The target is a bacterial HPr domain-containing protein, from a family best known as phosphate carriers. Its site combines a methionine-rich hydrophobic patch with a more polar stretch around a histidine and nearby arginines.

Target sequence: MIEKTFTIKNRLGLHARPAALFVQTSVRHNCKIQVSKVQSGEEIVVNGKSVMGIMMLAAACGEQVKVVLEGADEAAAMKGFEALFQRNFDEE

Starting binder: GISDKENKKNIKEFYKFQEELVFEAYLLDEAYYKFRKEGGSKKEVKKELAKALKAYDKLDKALEKIKESDRKKLKKRVVDFAERYLKAIKKDVN

Structure prediction before any mutation:
Amino acid sequence: MIEKTFTIKNRLGLHARPAALFVQTSVRHNCKIQVSKVQSGEEIVVNGKSVMGIMMLAAACGEQVKVVLEGADEAAAMKGFEALFQRNFDEE
Amino acid sequence: GISDKENKKNIKEFYKFQEELVFEAYLLDEAYYKFRKEGGSKKEVKKELAKALKAYDKLDKALEKIKESDRKKLKKRVVDFAERYLKAIKKDVN
Repeated sequence: MIEKTFTIKNRLGLHARPAALFVQTSVRHNCKIQVSKVQSGEEIVVNGKSVMGIMMLAAACGEQVKVVLEGADEAAAMKGFEALFQRNFDEE
Repeated sequence: GISDKENKKNIKEFYKFQEELVFEAYLLDEAYYKFRKEGGSKKEVKKELAKALKAYDKLDKALEKIKESDRKKLKKRVVDFAERYLKAIKKDVN
């Protein structure tokens, strides 16, 4: 099991299109993928393979999300997310 | 104020309205992407924006039924994000 925190840098946050790109990355892998928004107080955890789940996070520009991966291909999956966040979901 | 049981019910209703808004926001985002990138209709974006704004209004009103401590957290976590997102698209299509 590995985890990493990423900062949302695209202007509109994790709206539908970035959420879809996130899920496209997720579904290439067999590992369990859980995502939460880093915040004080109550934390919701969503299924990283669900577009609606990712959108329910309401993660805005400047906020952080924690991605938790568990499975045989967790290292490969993490590299995929690192690349996705580095290119800012192909948005400004 | 309201009981803890009633507050839990109102929070569930709030999340139900958030799901409705997320659905409308998904449709809006598809129209907006087409408008910006694929020669899509500005009129179609405005149509989907109107639907999303109606869903936002329901969410904002549902927030008012929730105990103040929970209300502040949900406003900051959910409602403020939705407001910024919708306002940004509204500005871009005007």

The starting binder uses helices 1 and 3. Its V22 lies against target M52, M55 and M56, its D29 meets target H15, A16 and R17, and its F81 covers target A58 to A60. All structures and binding outcomes here are computational estimates, and none has been measured.

Each step is compared with the working design, meaning the best so far. Target residues are labelled as such; the rest belong to the binder.

## Step 1: Y15T and D29S

Y15T with D29S is predicted to bind worse, so the starting binder remains the working design. Y15 only grazes target M56, whereas D29 hydrogen-bonds to target H15 and the backbone of target R17. A shorter, neutral serine may be a poor substitute for that carboxylate, but the variant cannot be placed reliably, and either edit could contribute.

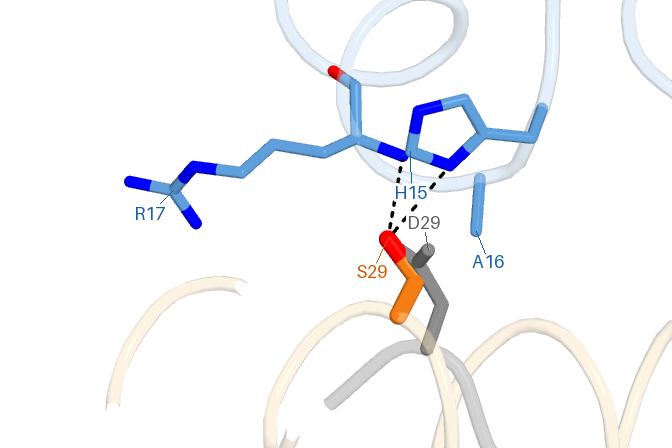
D29S beside target H15, A16 and R17, with the old side chain gray, the new one orange and target residues blue. Each close-up shows one of several predicted models, with close polar atoms joined by dashes; a bond that most other predictions lack is treated as absent in the text.

## Step 2: L21Y and Y56H

L21Y with Y56H is strongly favored by the calculation, and both edits enter the working design. Neither position holds a steady target contact before or after. Elsewhere, A88 gains contact with target L12, Y26 leaves target M55, and D29 trades its hydrogen bonds for packing against target R17. The effect may be indirect, as these shifts do not explain so large a gain.

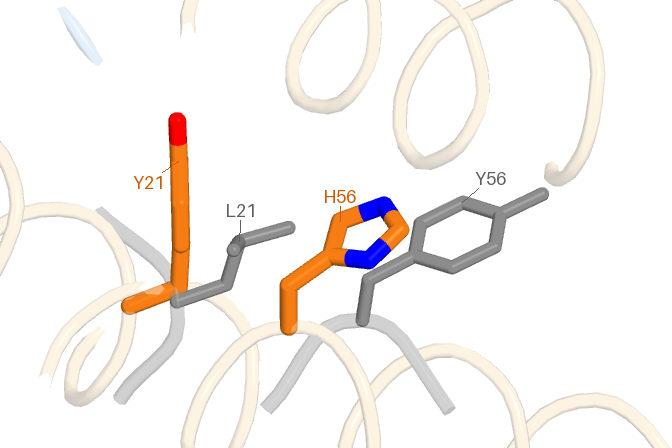
L21Y and Y56H, with no target residue near enough to draw.

## Step 3: Y15F and Y85I

With Y15F and Y85I, the binder is predicted to bind better, and both are kept. F15 settles against target M56, which the tyrosine only brushed. I85 retains contact with target H15 and adds target L12. Both edits remove a hydroxyl near nonpolar target side chains, which plausibly suits them.

The pose also shifts: Q18 and E19 move from target M56 to target M52, and Y21 now hydrogen-bonds to target H15.

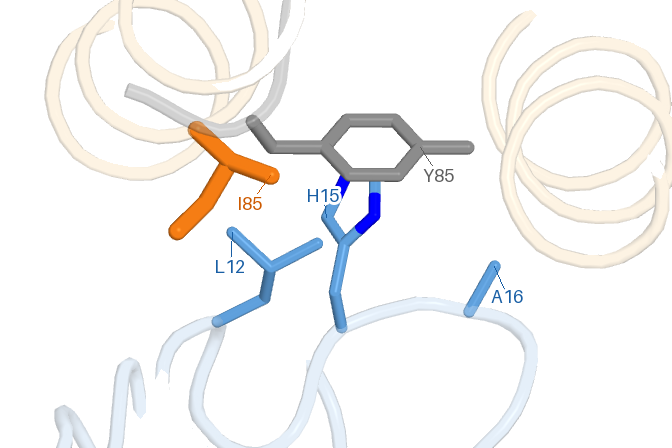
Y85I next to target L12, H15 and A16.

## Step 4: E38Y and I85R

E38Y plus I85R is predicted to be very damaging and is dropped. Loop position 38 makes no lasting target contact either way. R85 still touches target L12 and H15, and even adds a hydrogen bond to the backbone of that leucine. One reading is that this bond cannot repay the cost of partly burying a charge.

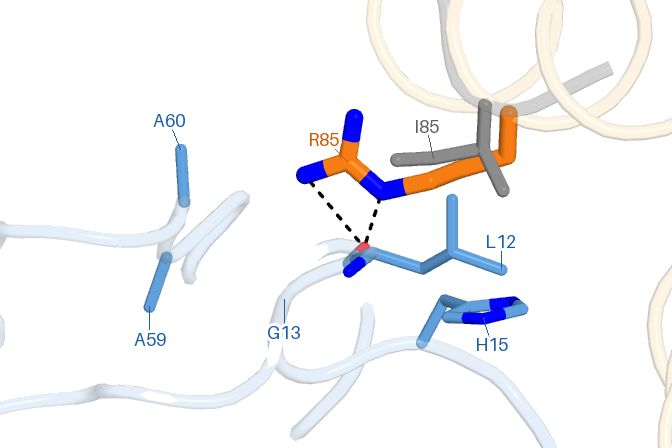
I85R among target L12, G13, H15, A59 and A60.

## Step 5: V22A and R36K

V22A and R36K are predicted to be tolerated, with about the same result, and the working design stays. A22 still reaches target M55, and Y21 joins it there, perhaps compensating for the smaller side chain. K36 loses the arginine's salt bridge to target E92, suggesting that this charge pair is dispensable here.

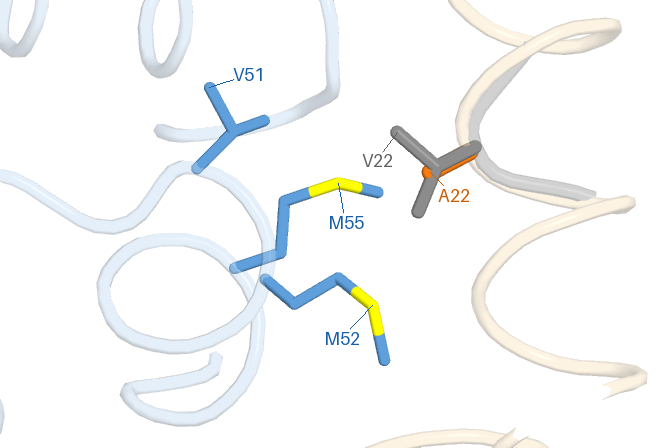
V22A facing target V51, M52 and M55.

## Step 6: Q18F, L63F and A82N

Combining Q18F, L63F and A82N leaves predicted binding essentially unchanged, so none is adopted. Where Q18 touches only target M52, F18 spreads across target M52, M55 and M56. N82 adds a hydrogen bond to target H15, while position 63 stays off the interface. The extra contacts bring no net benefit, possibly because one edit offsets another.

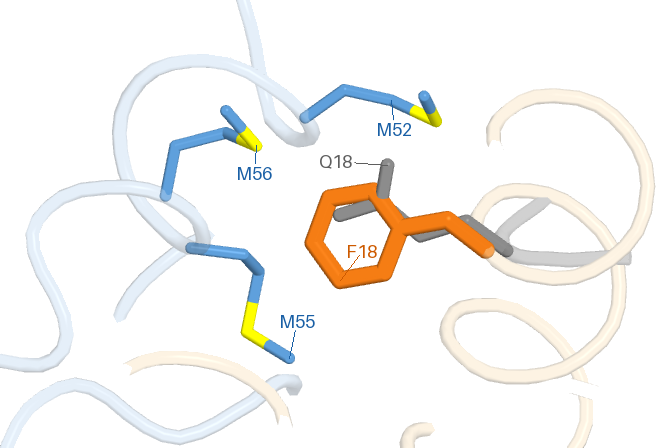
Q18F alongside target M52, M55 and M56.

## Step 7: F81M and A88Y

F81M with A88Y makes the binder much less likely to bind, by the model, and both are discarded. F81 nestles among target L14, H15 and A58 to A60, while A88 just skims target R11 and L12. The variant has no dependable pose. A flexible methionine may fill the ring's space poorly, or tyrosine may crowd the target loop.

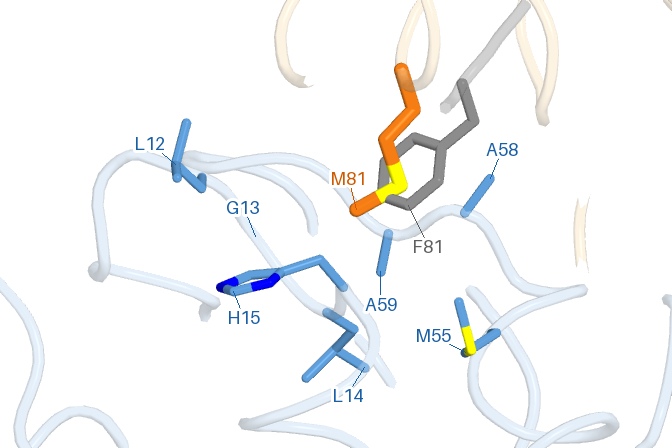
F81M near target L14, H15, M55, A58 and A59.

## Step 8: D29W and I85H

The calculation strongly disfavors D29W with I85H, and neither is kept. In the working design, D29 again hydrogen-bonds to target H15 and also engages the backbone of target A16 and R17, while I85 rests against target L12 and H15.

Aspartate suits the start of a helix, where backbone NH groups need partners, and tryptophan cannot accept those bonds. Histidine also makes position 85 more polar. Either could matter, but the variant's placement is too uncertain to tell.

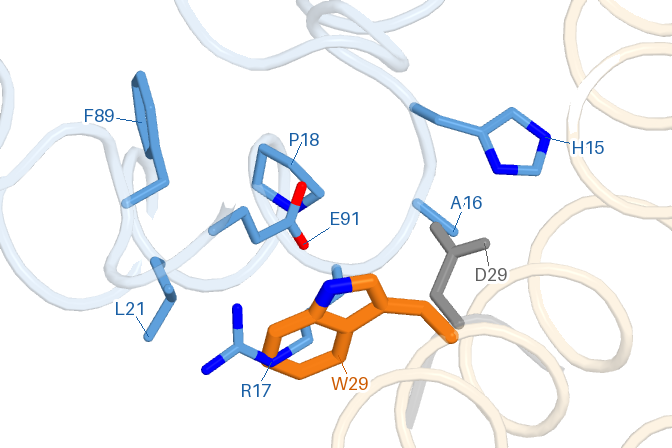
D29W laid onto the earlier design's pose, near target H15, A16, R17 and P18.

## Step 9: R77I and I89F

R77I and I89F give a binder predicted to bind far worse, leaving the working design unchanged. R77 lies along target I44 and M56 and hydrogen-bonds to the backbone of target E42 and M56, while I89 contacts target L12. Isoleucine lacks arginine's reach and side-chain donors, and phenylalanine may be too bulky at 89. Without a reliable model of the complex, both explanations are tentative.

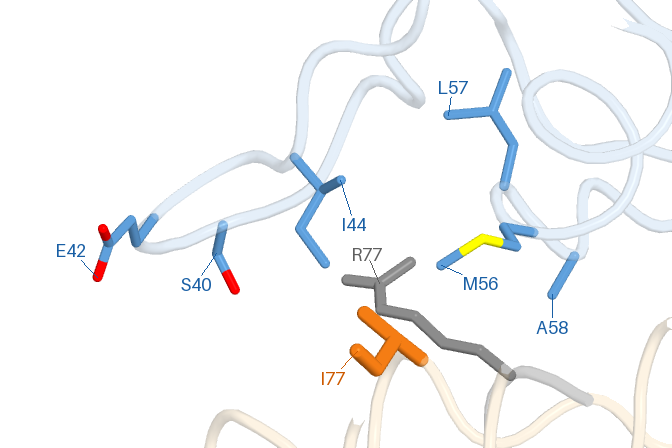
R77I with target E42, I44 and M56 nearby.

## Step 10: V22A, L27N and H56L

Together, V22A, L27N and H56L are predicted to be severely damaging and are set aside. No convincing bound arrangement emerges. V22 touches target M55, but L27 and H56 have no steady target partner. Since V22A is tolerated in step 5, suspicion falls on the other edits or the combination. Asparagine is a poor helix former, and H56L replaces a residue introduced in step 2, so the binder's own fold may suffer.

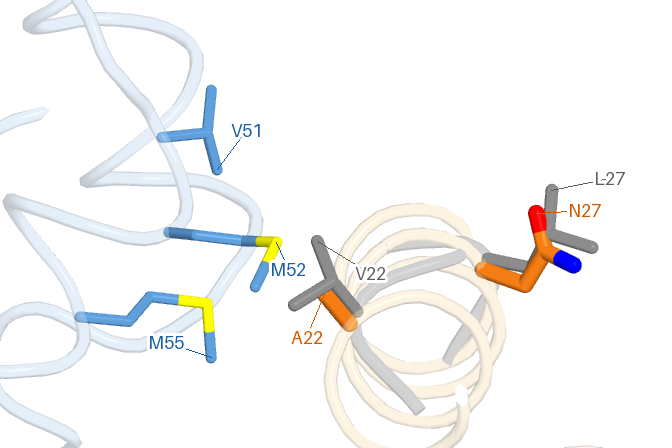
V22A and L27N overlaid on the earlier design's pose, with target V51, M52 and M55.

## Step 11: A25V, Y32K and I85R

A25V, Y32K and I85R are heavily disfavored by the calculation and go no further. Beforehand, A25 sits just within reach of target H15 and A16, Y32 hydrogen-bonds to target R11 and touches target L12, and I85 meets target L12 and H15. The new contacts cannot be assigned confidently. I85R also appears in step 4, which strengthens the case against it without isolating it.

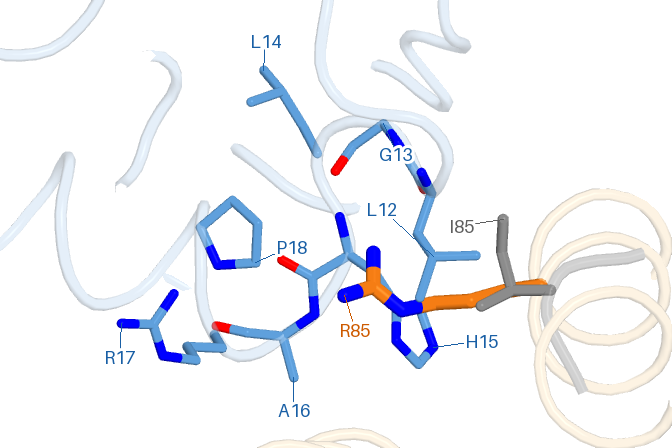
I85R superimposed on the earlier design's pose, beside target L12 through P18.

## Step 12: Y33R and D92Q

With Y33R and D92Q, the model makes binding much less likely, and the pair is rejected. Y33 lies against target R17 and D90, whereas R33 brings a positive charge close to that arginine. Q92 gives up the salt bridge to target R11, and Y32 loses its hydrogen bond to the same residue. Both edits probably worsen the charge match with the target's arginines.

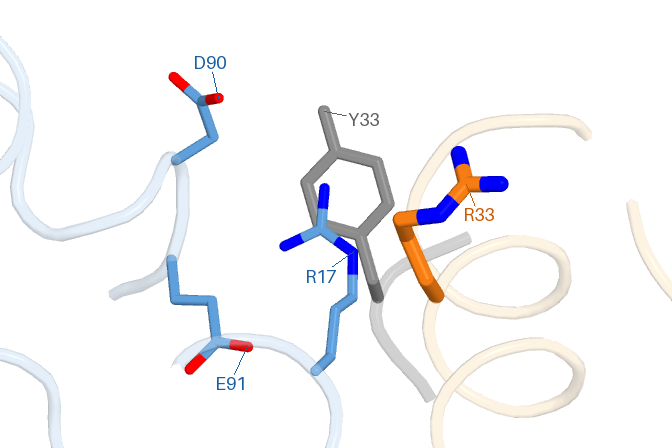
Y33R close to target R17, D90 and E91.

## Step 13: Q18F, V22I and Y32H

Q18F, V22I and Y32H are predicted to be advantageous, and all join the working design. F18 extends from target M52 onto target M55 and M56. I22 keeps target M55 and adds target M52, which F15 now reaches too. H32 loses the hydrogen bond to target R11 and only brushes that loop. Meanwhile, R36 approaches the like charge of target R11, and F81 leaves target H15.

Flexible methionines mold well around aromatic and branched side chains, so fuller coverage of this patch is a plausible explanation. Q18F brings no net gain in step 6, however, so the credit belongs to the combination.

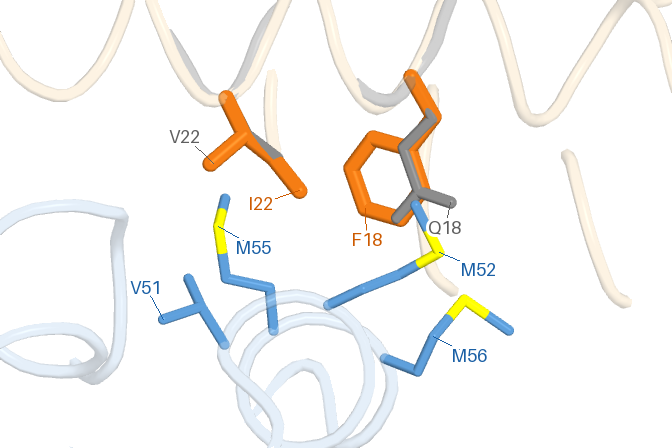
V22I and Q18F opposite target V51, M52, M55 and M56.

## Step 14: I22M, R36N and I85F

The variant carrying I22M, R36N and I85F is predicted to bind much worse and is dropped. M22 adds target V51 to its contacts, F85 keeps the isoleucine's partners, and F81 regains target H15. N36 loses the salt bridge to target E92, which K37 picks up.

Elsewhere, Y21 loses its hydrogen bond to target H15, R77 stops packing against target M56, and D29 nears the negative charge of target E91. The new side chains may unsettle the surrounding fit, though no single edit can be blamed.

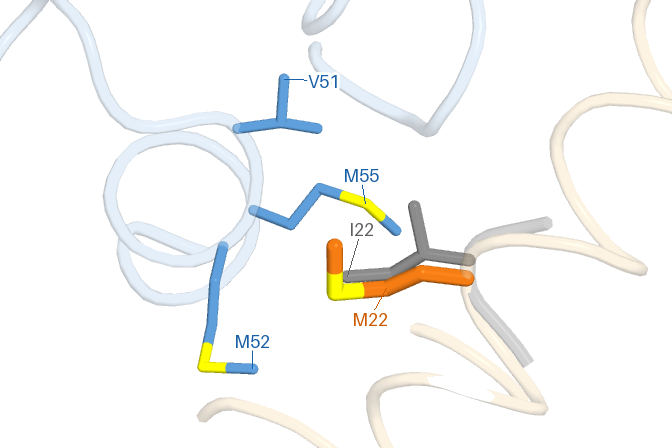
I22M beside target V51, M52 and M55.

## Step 15: D29W and R77M

D29W paired with R77M is strongly disfavored by the calculation, so the working design stands. The binder adopts a different pose, with W29 against target L12 and A60 and the aspartate's hydrogen bonds to target H15, A16 and R17 gone. M77 still touches target M56 but loses target I44 and the backbone hydrogen bonds. Nonpolar contact seems a poor replacement for these polar anchors.

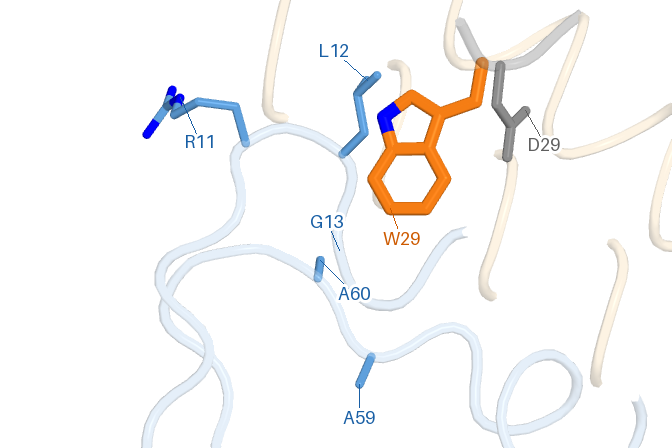
D29W with the old binder laid onto the new pose, near target R11, L12, G13, A59 and A60.

## Step 16: F18L and D29V

F18L and D29V are predicted to be highly damaging, and neither is retained. The variant has no trustworthy placement. Leucine may cover target M52, M55 and M56 less fully than the ring does, and valine cannot reproduce D29's hydrogen bonds around target H15. Every replacement of D29 accompanies a worse prediction, though always alongside another edit.

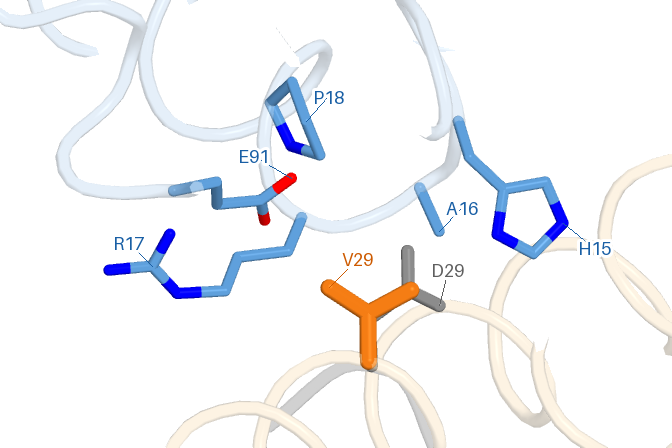
D29V placed on the earlier design's pose, with target H15, A16, R17, P18 and E91.

## Step 17: E38Y and K73F

E38Y with K73F is about as likely to bind as the working design, by the model, and is not adopted. Position 38 again stays clear of the target. K73 only grazes target E42, whereas F73 rests on target I44 and M56. R77 also ends up near the positive charge of target K37, which may cancel any benefit from that packing.

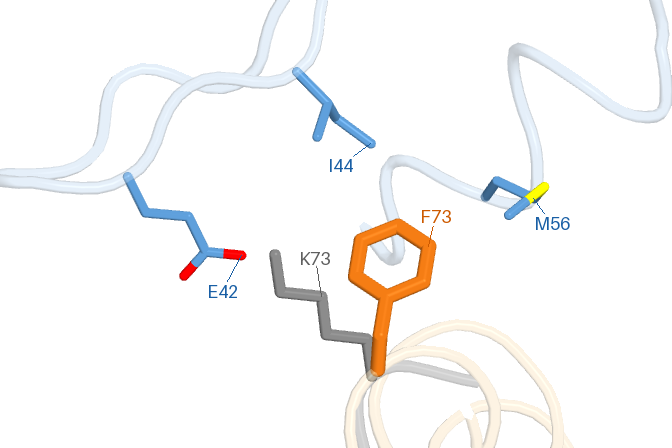
K73F next to target E42, I44 and M56.

## What this target wants

The best design overall comes from step 13 and carries Y15F, Q18F, L21Y, V22I, Y32H, Y56H and Y85I. It is predicted to bind far better than the start, with a confidently modelled interface.

Final binder: GISDKENKKNIKEFFKFFEEYIFEAYLLDEAHYKFRKEGGSKKEVKKELAKALKAHDKLDKALEKIKESDRKKLKKRVVDFAERILKAIKKDVN

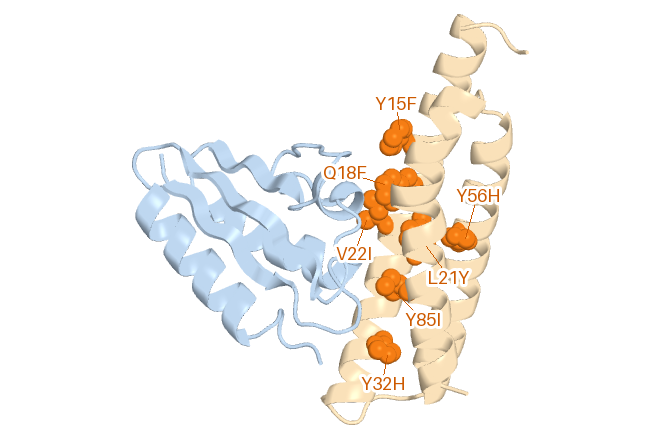
The whole final complex, with the target pale blue, the binder pale orange and side chains that differ from the start as orange spheres.

The predictions favor hydrophobic coverage of target M52, M55 and M56, using aromatic F15 and F18 together with aliphatic I22 and V78. On helix 3, they favor the F81 ring against target L14 and A58 to A60, with isoleucines at 85 and 89 against target L12.

Around that packing, they favor specific polar partners. The small carboxylate of D29 engages target H15 and the adjoining backbone, Y21 hydrogen-bonds to the same histidine, and the long R77 side chain reaches the backbone of target E42 and M56. Acidic E30 and D92 pair with target R17 and R11 respectively, and neutral Y33 lies beside target R17.

Because the edits come in groups, the cautions are inferences. The predictions argue against replacing D29, R77 or F81, putting a charged or polar residue such as arginine or histidine at 85, and adding positive charge beside the target's arginines. Positions outside the interface also deserve care, and extra contacts alone do not ensure better predicted binding.